User: A tyrosine sits on a helix of my target, a KTSC domain-containing protein from Xanthomonadales, near a loop rich in serine and glutamine. How does this 69-residue minibinder meet that site?

Target: MITPSIPLKPVQSSQIAAIGHDPATSRMAIRFADKAGKRGALYHYSGVSADVFAALAGAESVGSHFYRHIKPHADLYPYTRIDETTATQATAAGQA

Starting binder: QSLKGFSARDVREKQDIVAGGETERELEPALDWIVEINAPDDPARAREIRRELRKHWRRVMRRRRAARQ

The predicted pose of the binder on its target:
């Protein structure tokens, strides 16, 4: 299965490294922050309108905004982890 | 004591995340998320982060309770 990539823009956050949005599909991409030697996982969120993304991208704290307004609502913003290799690596499975 | 190894901005973000929860039930998932990202596979560091952020959270809840009186 090939999932179209979404370009990411780095953000200033201890929890989130980069975010991106595809308004045509209402999909948001989040790369969570790296920890020493481990690349943060990449997730795609569905149902994210341009207004919802703009509020996140423009927030004073992207990490706080995500936790408060997006993460609690998986029913509104269903998500999946994006496999960035053909190998199965589940070390970042709990980040979303 | 402050959280060693984090910038002041990073500490403020973590503090903002935990302050969004008004009960201990809401606090615990926030702490879990923070330590999963910032201290994977480091239980001692995870305990330190939880301890300092719980201390901050309790301070915020006391201030909120006082402001309602």
């Amino acid at each position: 299965m090939i999932t179209p990539s979404i370009p990411l823009k780095p953000v200033q956050s201890s929890q989130i490294a980069a975010i991106g949005h595809d308004p045509a599909t209402s999909r948001m991409a989040i790369r969570f922050a790296d920890k020493a030697g481990k690349r943060g996982a990449l997730y795609h969120y569905s149902g994210v309108s341009a207004d919802v993304f703009a509020a996140l991208a423009g927030a004073e704290s992207v990490g706080s905004h995500f936790y408060r307004h997006i993460k609690p609502h998986a029913d509104l913003y269903p998500y999946t982890r994006i496999d960035e290799t053909t190998a199965t690596q589940a070390t970042a499975a709990g980040q979303a | 004591q402050s959280l060693k190894g984090f910038s002041a901005r990073d500490v403020r973000e973590k503090q903002d995340i935990v302050a969004g929860g008004e009960t201990e039930r809401e606090l615990e998932p926030a702490l879990d998320w923070i330590v999963e990202i910032n201290a994977p596979d480091d239980p001692a560091r995870a305990r330190e982060i939880r301890r300092e952020l719980r201390k901050h959270w309790r301070r915020v809840m006391r201030r909120r309770r006082a402001a309602r009186q």

Expert: All structures and outcomes here are computed predictions, untested by experiment. That tyrosine, the target's Tyr67, lies against the binder's Ile17 from helix 1 and Ala30 and Trp33 from helix 2. The binder's Glu13 reaches the target's loop at Ser13 and Ser14. Each mutant is compared with the template, meaning the best design so far.

User: Say whether E13S hurts or helps binding.

Expert: It hurts badly, by prediction. The binder's Glu13, on helix 1, hydrogen bonds to the target's Ser13, Ser14 and Ser61 and to the backbone of Ser14, Gln15 and Gly63. With serine, no reliable bound structure emerges. A short hydroxyl side chain probably cannot replace a carboxylate that bridges these separate stretches of the target.

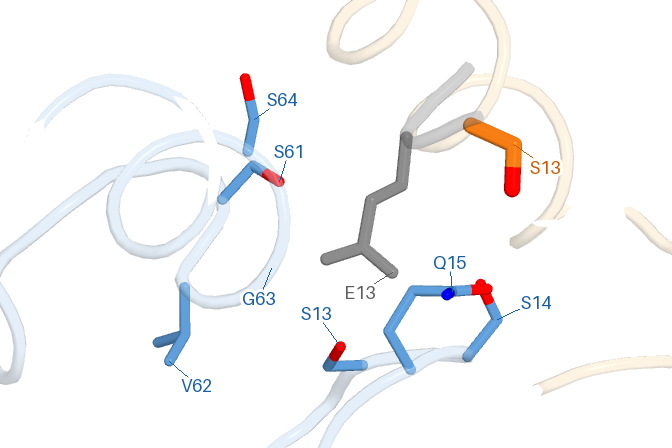
E13S near the target's Ser13, Ser14, Ser61 and Gly63, with the old side chain gray, the new one orange and target residues blue. Throughout, dashed lines are the polar contacts of just the one model drawn; the text follows the consensus of the predictions, so the two can differ.

User: Is the interaction likely to be reinforced by I34H?

Expert: No, it is likely to be severely undermined. The binder's Ile34, on helix 2, only grazes the target's Gln15, and the histidine mutant has no dependable docking position. So faint a contact does not explain the loss.

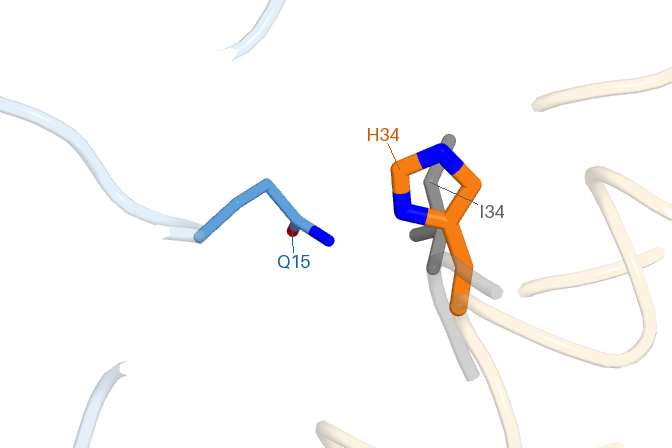
I34H beside the target's Gln15.

User: Does the binder bind better with I34N?

Expert: No, it is predicted to bind far worse, again without a settled pose. Asparagine and histidine differ in size but are both more polar than isoleucine, so position 34 may need a hydrophobic side chain to support the binder's own fold.

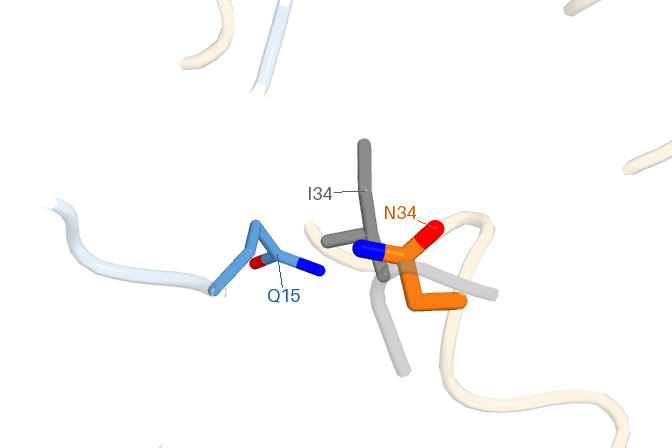
I34N beside the target's Gln15.

User: Do E36Y, A39Q and P40Q together favour binding or disfavour it?

Expert: They strongly disfavour it in the prediction. The binder's Glu36, on helix 2, has no lasting target contact. In the following loop, Ala39 brushes the target's Lys35 and Pro40 rests against it. The mutant cannot be placed with confidence. Losing proline's rigid ring might loosen the loop, but no single replacement can be blamed.

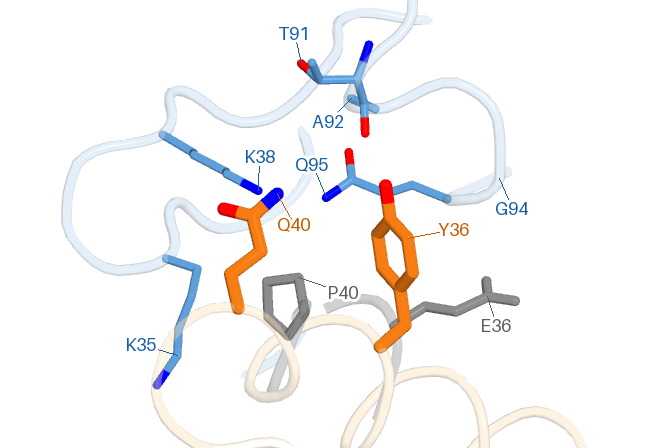
E36Y and P40Q near the target's Lys35 and Lys38.

User: How is the thermodynamic favourability of binding affected by R12K, G20Y and N38Q?

Expert: It is predicted to go up, and this mutant becomes the template. On the binder's helix 1, position 12 makes no steady contact either way, while Tyr20 lies against the target's Arg68, which glycine hardly reached. On helix 2, Gln38 keeps asparagine's hydrogen bond to the target's Gln15 and trades a backbone bond with Lys35 for a bond to the backbone of Ser14. The binder's Glu13 and Ile17 lose contacts with the target's Gln15. An aromatic ring suits arginine's flat end, and a longer amide reaches farther, but the credit cannot be divided.

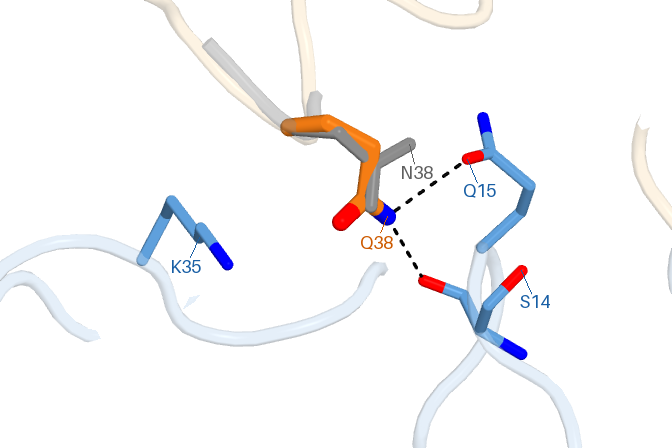
N38Q with the target's Ser14, Gln15 and Lys35.

User: Does Q15M in the binder impair binding?

Expert: Yes, predicted binding is severely impaired. The binder's own Gln15, on helix 1, makes no regular contact with the target, yet methionine there leaves the pose uncertain. The contacts offer no explanation.

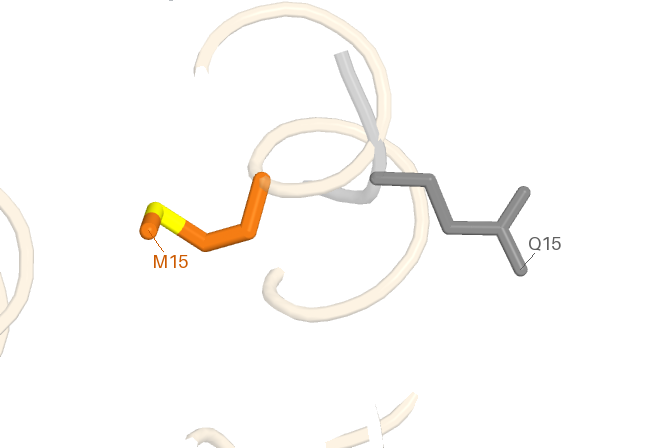
Q15M, with no target residue close enough to be drawn.

User: Say whether I37L hurts or helps.

Expert: It hurts, according to the prediction. The binder's Ile37, on helix 2, nestles against the target's Gln15 and Phe32. Leucine keeps those partners, and the binder's Arg9 gains packing with the target's Gln12. No lost contact accounts for the decline, though isoleucine's branch near the backbone may fit this spot more closely.

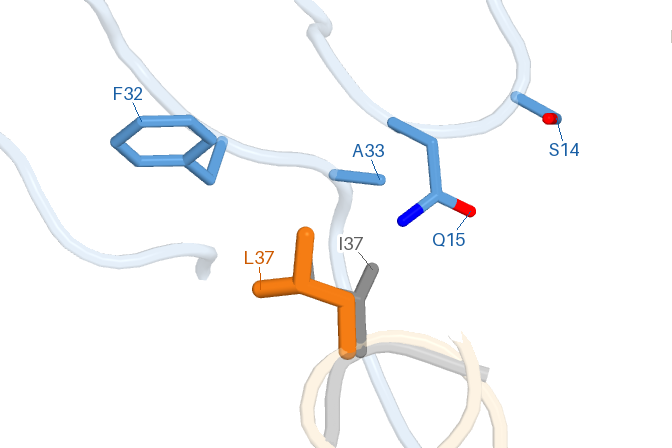
I37L against the target's Gln15 and Phe32.

User: Is the interaction likely to be reinforced by D16L?

Expert: No, it is likely to be greatly undermined. The binder's Asp16, on helix 1, hydrogen bonds through its backbone to the target's Arg68, and the leucine mutant finds no convincing pose. Leucine has the same backbone groups, so the cause may instead be the loss of negative charge near that arginine.

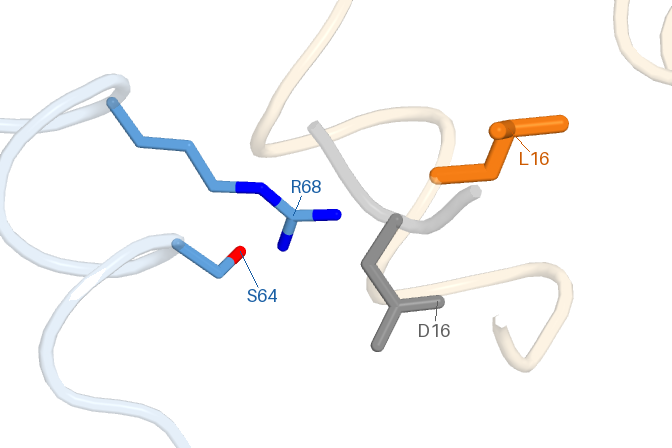
D16L near the target's Ser64 and Arg68.

User: Does the binder bind better with W33F?

Expert: No, the prediction is worse. The binder's Trp33, on helix 2, sits among the target's Gln15, Phe32, Phe66, Tyr67 and Lys71. Phenylalanine touches the same residues, but its smaller ring probably fills this largely aromatic hollow less completely.

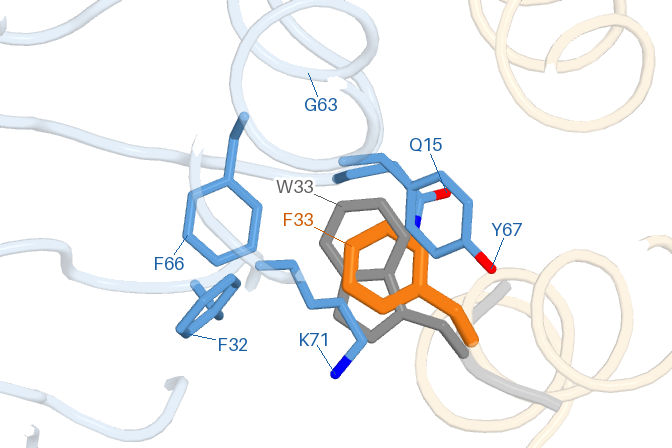
W33F among the target's Gln15, Phe32, Phe66, Tyr67 and Lys71.

User: Do I17L, P29Q and Q38K favour binding or disfavour it?

Expert: They are predicted to disfavour it heavily. In the template, Ile17 covers the target's Gly63, Ser64 and Tyr67, Pro29 on helix 2 skims Tyr67, and Gln38 bonds to Ser14 and Gln15. No trustworthy complex emerges for the mutant. Leucine changes the packing shape and lysine cannot accept hydrogen bonds as an amide does, but these effects are not separated from the loss of proline.

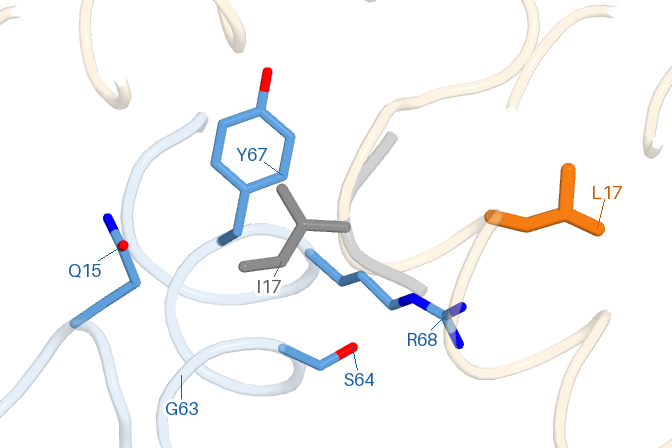
I17L beside the target's Gly63, Ser64 and Tyr67.

User: How does F6Y affect the thermodynamic favourability of binding?

Expert: It goes up in the prediction, and the template now includes Tyr6. Phe6, in the loop before the binder's helix 1, has no persistent target contact. Tyrosine just reaches the target's Lys35, and the binder's Arg9 gains packing with the target's Gln12. The added hydroxyl may suit this polar edge, although so light a touch explains little.

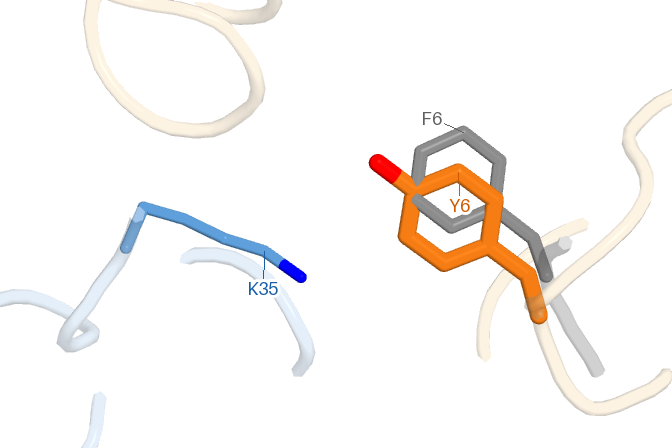
F6Y near the target's Lys35.

User: Do E13T, E36L and Q38E impair binding?

Expert: Yes, modelled binding is badly impaired, with no clear pose. The binder's Glu36 has no steady contact to lose, but threonine is probably too short for Glu13's network around the target's serines. Glutamate at 38 also lacks the amide hydrogens that Gln38 can offer the target's Ser14 backbone. The result fits that of E13S, without isolating a cause.

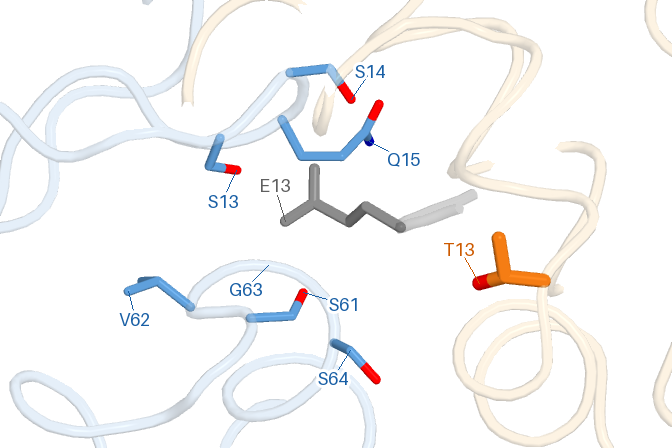
E13T near the target's Ser13, Ser14, Ser61 and Gly63.

User: Say whether R9M hurts or helps.

Expert: It is predicted to hurt a great deal. Arg9, on the binder's helix 1, leans on the target's Gln12, whereas methionine only brushes Ser14 and the binder shifts. The binder's Glu13 loses its bonds to the target's Ser61 and Gly63 backbone, and Asp10 comes away from Ser14. New contacts, from Glu13 to the target's Ser14 and from Tyr20 to its Gly63 and Ser64, apparently do not compensate. Arginine may help hold helix 1 in register.

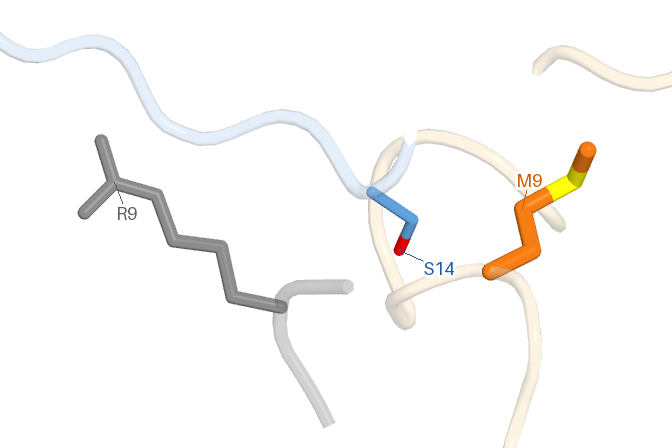
R9M beside the target's Ser14.

User: Are E13Q, A30L and I34Y likely to reinforce the interaction?

Expert: No, they are likely to undermine it severely, and the docking becomes unreliable. Glutamine keeps the length of the binder's Glu13 but drops its charge. The binder's Ala30 lies against the target's Tyr67 and bonds to it through the backbone, so leucine might crowd that ring. Tyrosine adds bulk where Ile34 skims the target's Gln15. Any of these could be responsible.

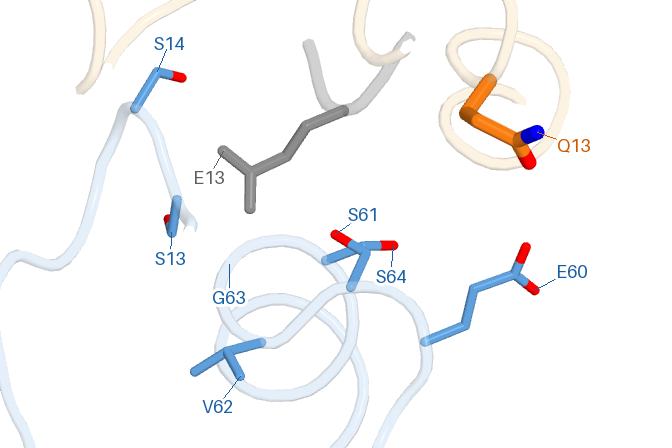
E13Q near the target's Ser13, Ser14, Ser61 and Gly63.

User: Does the binder bind better with K14M?

Expert: Yes, it is predicted to bind better, and this becomes the template. The binder's Lys14, on helix 1, hydrogen bonds to the target's Ser14, while methionine only lightly touches Ser14 and Gln15. That bond is evidently dispensable. A neutral, flexible chain may cost less to shield from water than a charged amine.

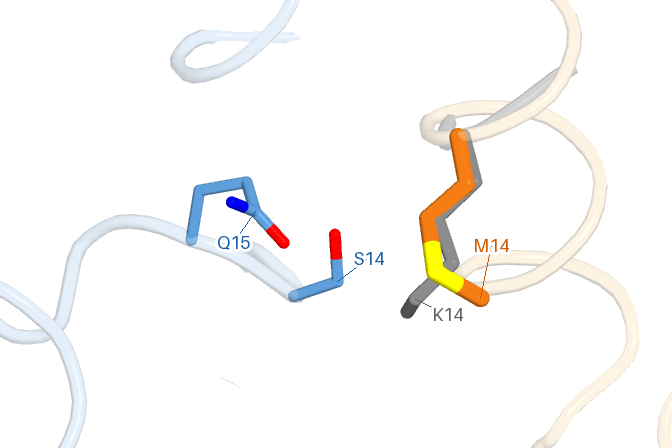
K14M beside the target's Ser14 and Gln15.

User: Does M14H favour binding or disfavour it?

Expert: It disfavours it, by prediction. Replacing methionine's light touch, histidine presses against the target's Ser14 and hydrogen bonds to it. The binder's Trp33 also gains a backbone bond to the target's Gln15 and contacts with its Gln95. The added contacts do not explain a decline, but both lysine and histidine trail methionine, suggesting a preference for a nonpolar chain here.

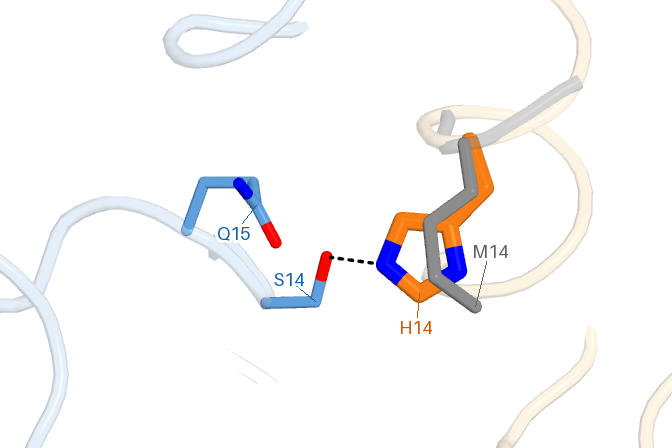
M14H beside the target's Ser14 and Gln15.

User: How is the thermodynamic favourability of binding affected by Y20W?

Expert: It is predicted to be essentially unaffected, so the template keeps tyrosine. The binder's Tyr20 now lies against the target's Tyr67 and Arg68, while tryptophan rests on Arg68 alone. Either ring seems adequate beside the arginine.

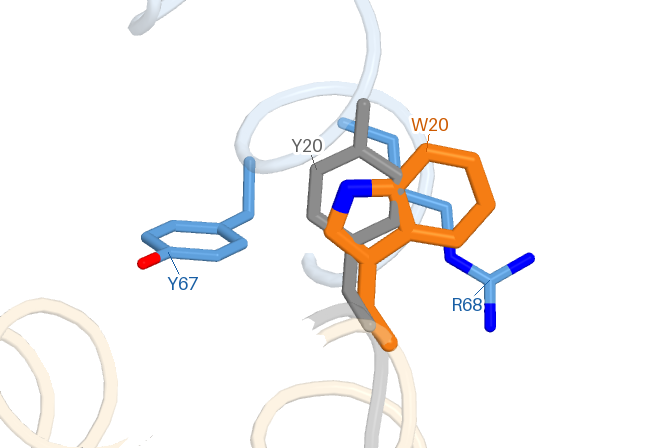
Y20W with the target's Tyr67 and Arg68.

User: Which design is best overall?

Expert: The one carrying F6Y, R12K, K14M, G20Y and N38Q. It is predicted to bind far better than the starting design, with a confidently modelled interface.

Final binder: QSLKGYSARDVKEMQDIVAYGETERELEPALDWIVEIQAPDDPARAREIRRELRKHWRRVMRRRRAARQ

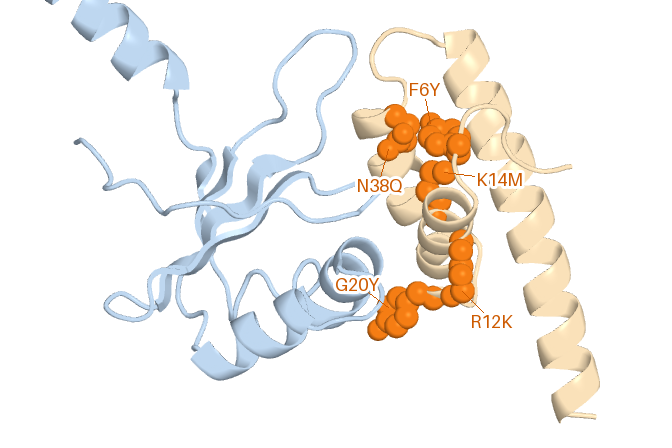
The final complex, with the target pale blue, the binder pale orange and side chains that differ from the start as orange spheres.

User: What does this target want from a binder?

Expert: The predictions favour a polar anchor next to closely fitted hydrophobic packing. The anchor is the binder's Glu13, whose carboxylate reaches the target's Ser13, Ser14, Ser61 and Gly63, with Arg9 and Asp10 alongside. The packing calls for a large aromatic at binder position 33, best tryptophan, against the target's Phe32, Phe66 and Tyr67, and isoleucine at 37 against its Gln15 and Phe32.

The best design also sets Ile17 and Ala30 against the target's Tyr67, an aromatic at 20 against Arg68, the amide of Gln38 toward Ser14 and Gln15, and Pro40 and Glu36 by Lys35, the latter in a salt bridge. Evidence for those choices comes mostly from combined replacements. At the binder's edges, the predictions prefer tyrosine at 6 and methionine at 14.

They argue against shortening Glu13, shrinking Trp33, putting leucine at 37 or polar residues at 34, and swapping the binder's Arg9, Gln15 or Asp16 for hydrophobic chains. An extra hydrogen bond does not guarantee better predicted binding, and a residue with little target contact is not necessarily free to change.